Client: The target is a PssE/Cps14G family polysaccharide biosynthesis glycosyltransferase from Alteromonadaceae.

Target sequence: MMIFVTVGTTCFDELIGYMDVLAKHYEHQIILQTGPSTYIPSNASYFDFTNDIEAMYDKADIIVSHAGAGSTYKLLELEKPLILVPNLERVDKHQSDIATFMENNRHALVAWEYVQIPKMIDKIVQNTVVLKPFKKKAFFAQERLRSEILRSVGEES

Starting minibinder: GYVYFFVTVKNEKDEILLEKDVRIQFAAADVEKLKGKFHEFKYISKKGEIRTIEAWAYKVEPN

Modelled complex:
Amino acid sequence: MMIFVTVGTTCFDELIGYMDVLAKHYEHQIILQTGPSTYIPSNASYFDFTNDIEAMYDKADIIVSHAGAGSTYKLLELEKPLILVPNLERVDKHQSDIATFMENNRHALVAWEYVQIPKMIDKIVQNTVVLKPFKKKAFFAQERLRSEILRSVGEES
Amino acid sequence: GYVYFFVTVKNEKDEILLEKDVRIQFAAADVEKLKGKFHEFKYISKKGEIRTIEAWAYKVEPN
């Protein structure tokens, strides 16, 4: 099987390093999107960025992803097997909050420890994982919300 | 009530330009409906560049 590991555009050396070491003698193919991470893979195929991330998503049998909000919500819409790995290298807790939300709602597997990742891959391969389909229900775009966010980041008016 | 958003501004290459916590007031009836909601929209920056804003409601305070 092909396992696509992505950290998006964030630094996540611990995940990249763990998955690269795993790839050395692993029965599955691992391809890493390293983004701005400083670890240089020596075993797995890798790239930092691509203009066609959707092609990588389409090729993947299993996706292992950091728990960035945009990445998580996009990947859940693909309905491919997804393992979220919250990036705890960051100062803020937002990735762990996102991961907790998705785990509690049974939309994704969450690896709180890196050693869980190959175990979760095995469960996915064995078809023993049951997850709820994700449906984007939020009609979230209100003019006020847009205006307030743009003001807060210095772009309104 | 209040809803707390984690806001990320990205360029066309999906590179993060800014991350910020933003608190916005909503009617009490709407506050709990927004927890865990994700909103994404594009806009044109003051410099004429296409940008994406991602906003995720991570915390709510009903009052």

Consultant: All structures and outcomes here are computed predictions, and none is an experimental measurement.

Client: What does W56F do in the binder's fourth strand?

Consultant: Predicted affinity falls sharply, and no reliable pose emerges. W56 packs against target A69, Y73, D97 and I98 and hydrogen-bonds to Y73. Phenylalanine is smaller and lacks the ring NH, so it probably cannot do both jobs.

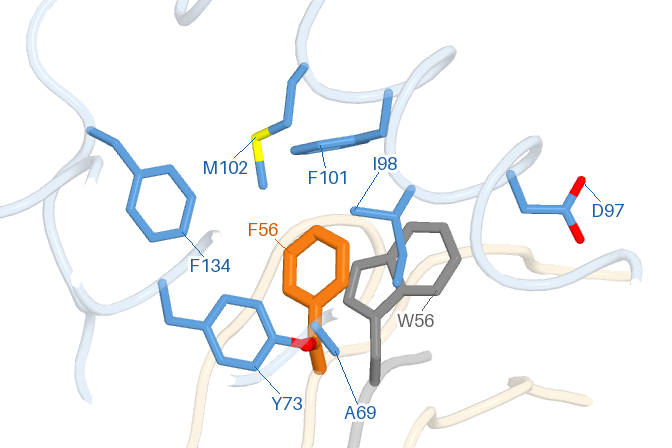
W56F near target Y73, D97 and I98, with the old side chain gray, the new orange and target residues blue. Each close-up shows one of several predicted models, with close polar atoms joined by dashes; some don't hold up in repeat predictions, and the text doesn't count them.

Client: And L34I/F38K/H39G, in the helix and third strand?

Consultant: This design is predicted to bind far worse, with no dependable pose. Originally L34 meets target F140, F38 covers target A69, G70 and Y73, and H39 meets target L145. Adding charge and removing a side chain plausibly spoil that packing, though the substitutions cannot be separated.

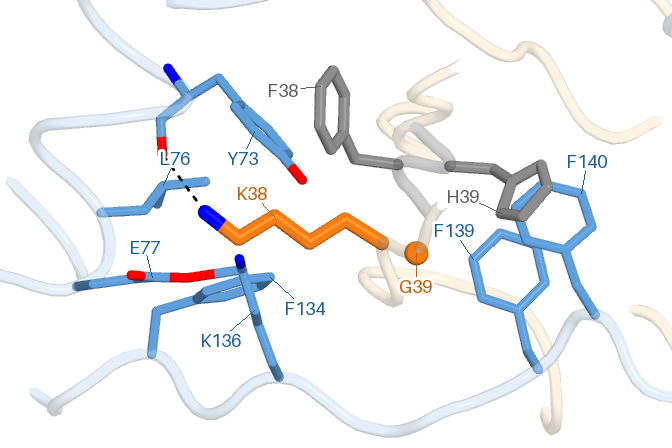
F38K/H39G near target Y73, F134 and F139.

Client: What about F6Y/V22N/F26M, in the first two strands?

Consultant: Predicted affinity drops steeply and the placement becomes uncertain. The incumbent rests F6 on target H94 and V22 on target S152, while F26 grazes target R144 and L145. Asparagine suits strands less than valine does, which may contribute.

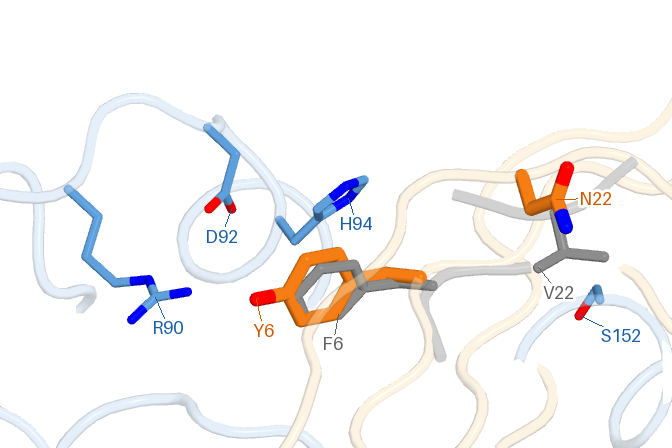
F6Y/V22N laid onto the incumbent's pose, near target H94 and S152.

Client: How about H39A/Y43L/S45E, along the third strand?

Consultant: The modelled interface deteriorates. A39 scarcely reaches target L145, L43 loses tyrosine's packing on target L150, and E45 brings negative charge beside target E155. Binder K42 and K46 each lose a hydrogen bond too, suggesting the whole stretch loosens.

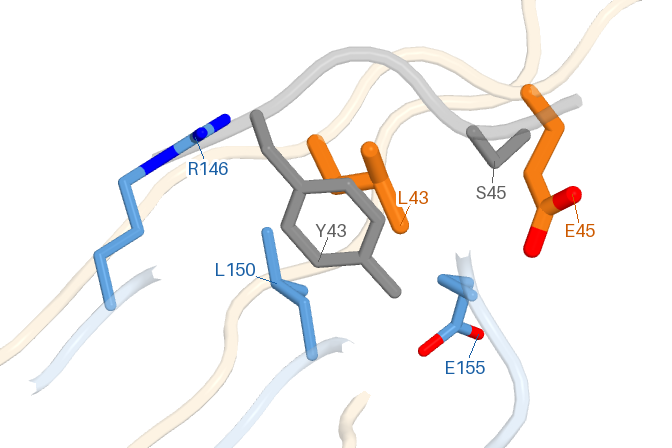
Y43L/S45E near target R146, L150 and E155.

Client: What does F38Y do?

Consultant: It is predicted to be harmless, with no clear gain, so the incumbent stays. Tyrosine covers the same target A69, G70 and Y73, apparently with room for its hydroxyl.

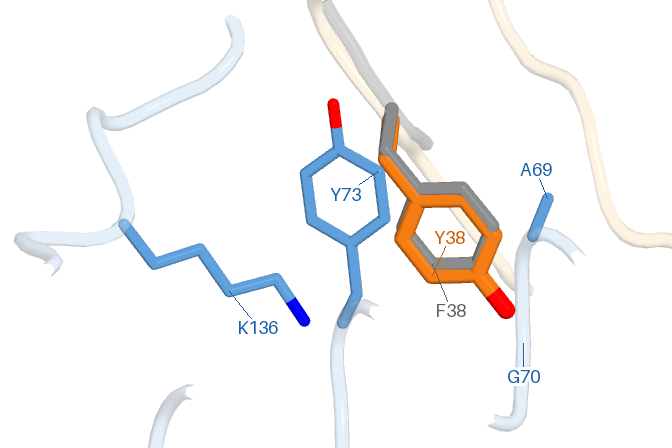
F38Y near target A69, G70 and Y73.

Client: And W56Y with two loop substitutions, D14N/A27P?

Consultant: The combination is predicted to be very harmful, leaving no trustworthy pose. D14 bonds to target T9 through its backbone, and A27 has no steady contact. Losing tryptophan's broad ring is a likely cause, given W56F, but the loop changes may matter too.

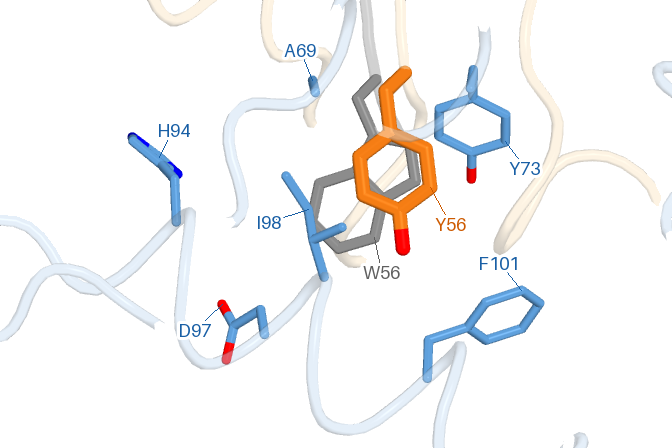
W56Y near target Y73, D97 and I98.

Client: What happens with F38A?

Consultant: Predicted affinity plunges, and the binder finds no convincing position. A methyl group presumably cannot span target A69, G70 and Y73 as phenylalanine and tyrosine do.

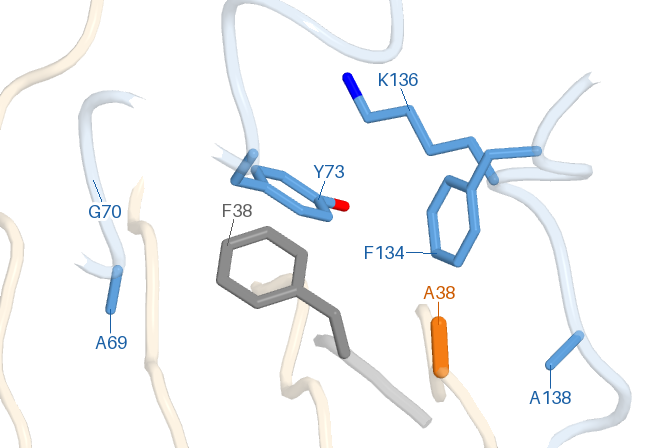
F38A near target A69, G70 and Y73.

Client: How does E19I/F38Y/K46R fare?

Consultant: It is predicted to bind much worse, without a settled pose. Isoleucine cannot make second-strand E19's salt bridge to target R90, and arginine may disturb loop residue K46's hydrogen bonds to target G154 and E155. F38Y alone is tolerated, so suspicion falls on these two or the combination.

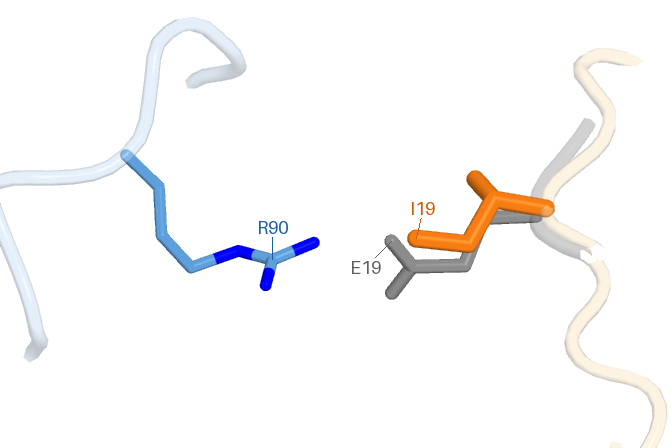
E19I laid onto the incumbent's pose, near target R90.

Client: What about K37Q, in the third strand?

Consultant: Predicted affinity rises, making this the incumbent. Lysine only grazes target Y73, while glutamine also brushes target K137, A138 and F139. Such light contacts explain little, but removing positive charge near the target's K135 to K137 loop may ease repulsion.

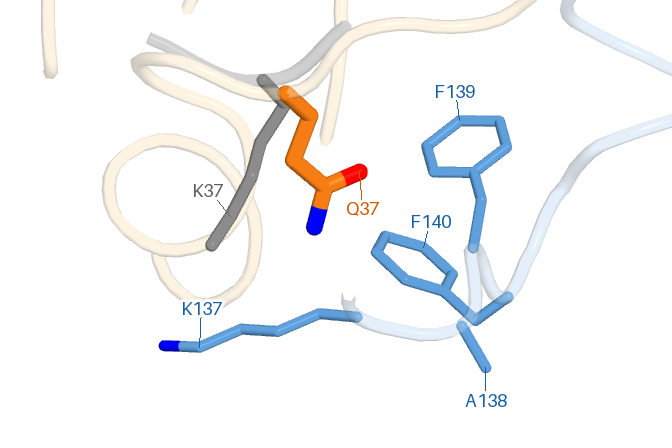
K37Q near target K137, A138 and F139.

Client: And D14G/L34F/A55L on top of that?

Consultant: The modelled interface improves greatly, and all three carry forward. In the helix, F34 keeps target F140 and trades target F139 for L145. In the fourth strand, L55 packs on target F139 and I149, where alanine hardly reached I149. G14 retains the backbone bond to target T9. Fuller hydrophobic packing is a plausible reason, though no substitution is isolated.

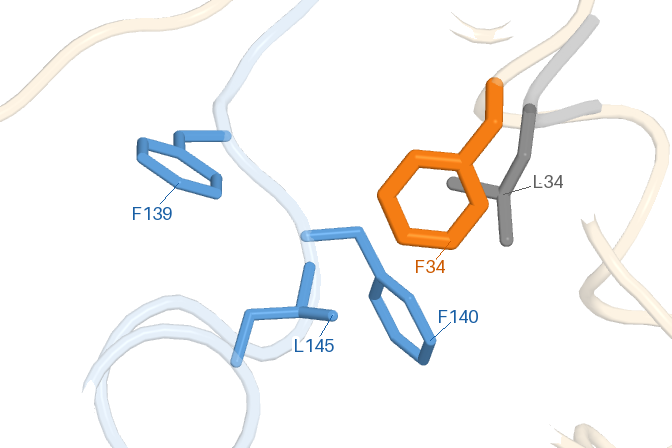
L34F near target F139, F140 and L145.

Client: What does K42Q do, in the third strand?

Consultant: Predicted affinity holds level, and the incumbent stays. Both residues bond to target R146 through their backbone, which probably makes the side chain less important.

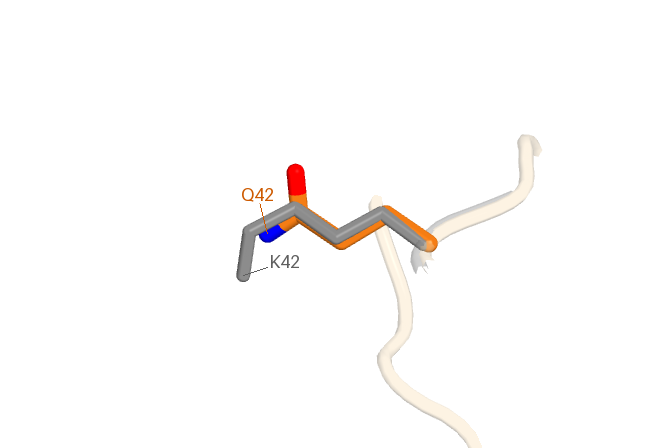
K42Q, with no target residue close enough to draw.

Client: How about F6H/F38K/H39G?

Consultant: The design is predicted to bind far worse, and its pose is unresolved. It replaces the rings lying on target H94, Y73 and F139, the last now H39's partner. F38K/H39G appears in both this and an earlier large drop, making that pair suspect.

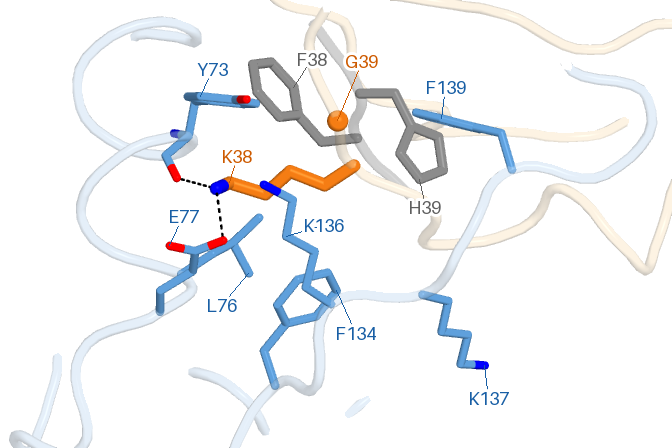
F38K/H39G near target Y73, K136 and F139.

Client: And Q25Y/D30E/E54D, spread over two strands and the helix?

Consultant: The modelled interface deteriorates badly. The direct contacts do not explain it: Y25 keeps the backbone bond to target R144, E30 still meets target F140, and D54 still grazes target G70. However, binder I24 and F34 lose target L145, and binder F26 loses target F140, suggesting a shift in packing.

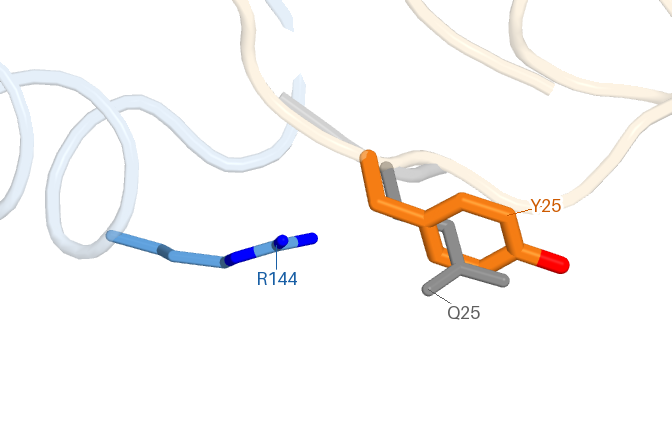
Q25Y near target R144.

Client: What about F5L/F6H/E19K, in the first two strands?

Consultant: Predicted affinity falls despite new polar contacts. H6 hydrogen-bonds to target H94 and D97, and K19 forms a salt bridge with target D92. But K19 faces like-charged target R90, L5 largely loses phenylalanine's packing on target L145, and binder Q37 loses the incumbent's bonds to the target backbone at K135 and K137. The losses apparently outweigh the gains.

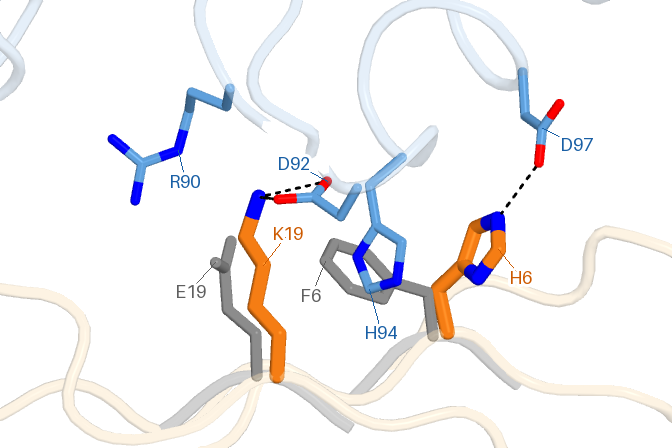
F6H/E19K near target R90, D92, H94 and D97.

Client: And I50T, in the fourth strand?

Consultant: It is predicted to be harmless but unhelpful, so I50 remains. Neither side chain touches the target steadily.

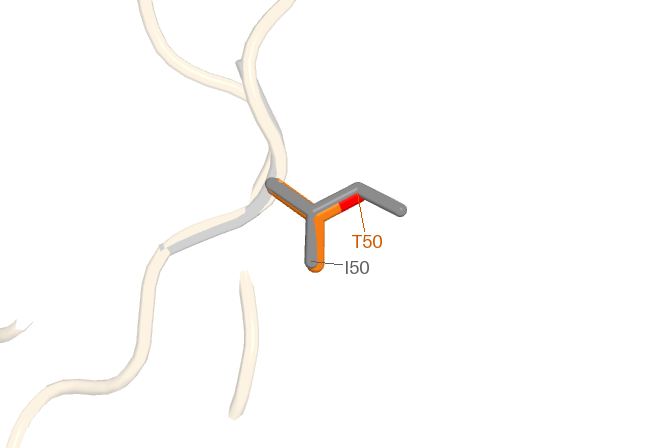
I50T, with no target residue close enough to draw.

Client: How does F6Q/G36Y/F38L fare?

Consultant: Predicted affinity falls a long way. Q6 still meets target H94, and Y36 keeps its backbone bond to target Y73 while adding packing on target F101. But L38 loses target G70, and binder V9, I24 and F26 shed hydrophobic contacts. Added bulk at 36 or the missing ring at 38 may reseat the binder.

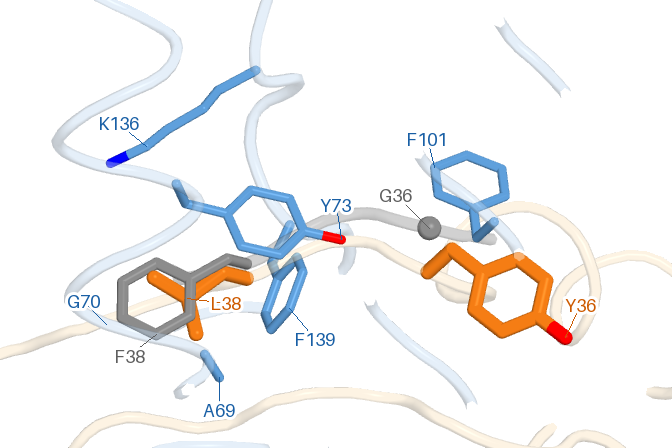
G36Y/F38L near target G70, Y73 and F101.

Client: What about F41L/Y43L/Y58F, in the last two strands?

Consultant: These are predicted to be very harmful together. F41 spans target F139, R146, I149 and L150, whereas leucine keeps only R146. L43 retains target L150 but loses target E155, and F58 still meets target H94. Shrinking the two third-strand aromatics seems the likeliest cause.

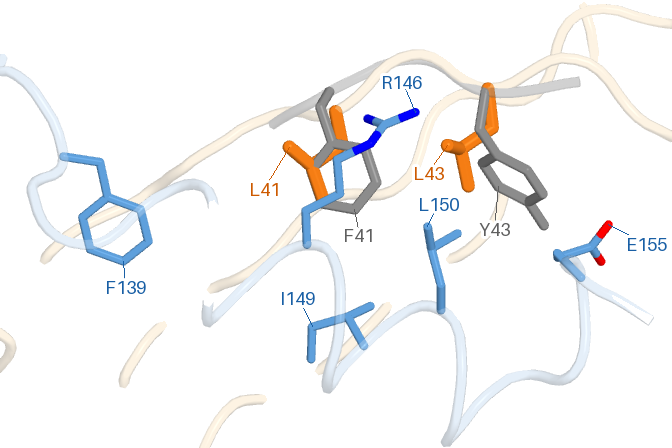
F41L/Y43L near target R146, I149, L150 and E155.

Client: And Q37Y/Y43T/L55V?

Consultant: The modelled interface deteriorates severely. Y37 gains packing on target F139 and L145 but gives up glutamine's backbone partners, target K135 and K137. T43 loses target E155, and the shorter V55 loses target F139. Each loss could contribute.

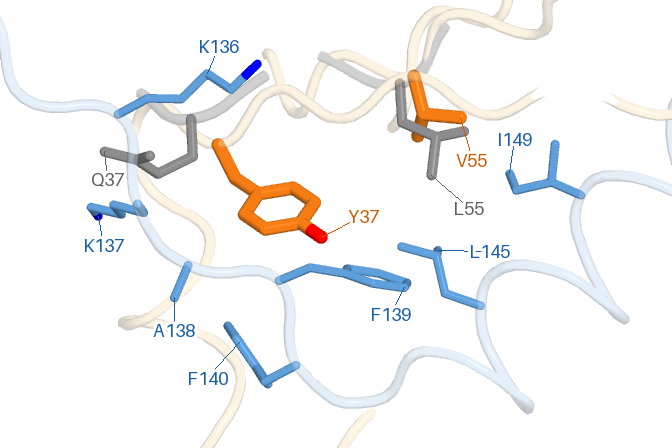
Q37Y/L55V near target K137, F139, L145 and I149.

Client: What does the loop substitution K47E do?

Consultant: Predicted affinity is essentially unchanged, so the incumbent stays. Lysine has no steady contact, and glutamate sits near like-charged target E155, perhaps with enough freedom to limit repulsion.

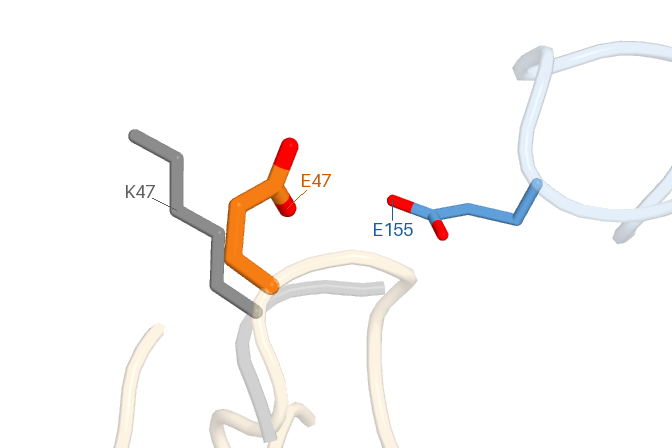
K47E near target E155.

Client: Which design is best overall?

Consultant: The one carrying D14G/L34F/K37Q/A55L. It is predicted to bind far better than the start, with a confidently modelled interface.

Its sequence: GYVYFFVTVKNEKGEILLEKDVRIQFAAADVEKFKGQFHEFKYISKKGEIRTIELWAYKVEPN

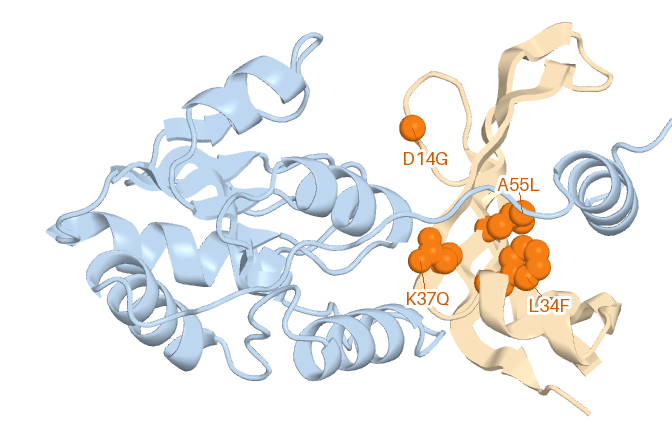
The final complex, with the target pale blue, the binder pale orange and side chains differing from the start as orange spheres.

Client: What does this target want from a binder?

Consultant: The predictions favor two well-filled patches. Around target A69, G70, Y73 and I98, they favor binder W56 and phenylalanine or tyrosine at 38. Across target F139, F140 and the helix bearing L145, I149 and L150, they favor large hydrophobic side chains: binder F5, F26, F34, F41, Y43 and L55. Evidence for that second group comes from contacts and combined substitutions, so individual credit is uncertain.

At the edges, they favor neutral, polar Q37 beside the target's lysine-rich loop and, more tentatively, acidic E19 facing target R90. Binder positions 42, 47 and 50 tolerate the changes tried. The predictions argue against shrinking the interface aromatics, or accepting new contacts at the expense of established packing.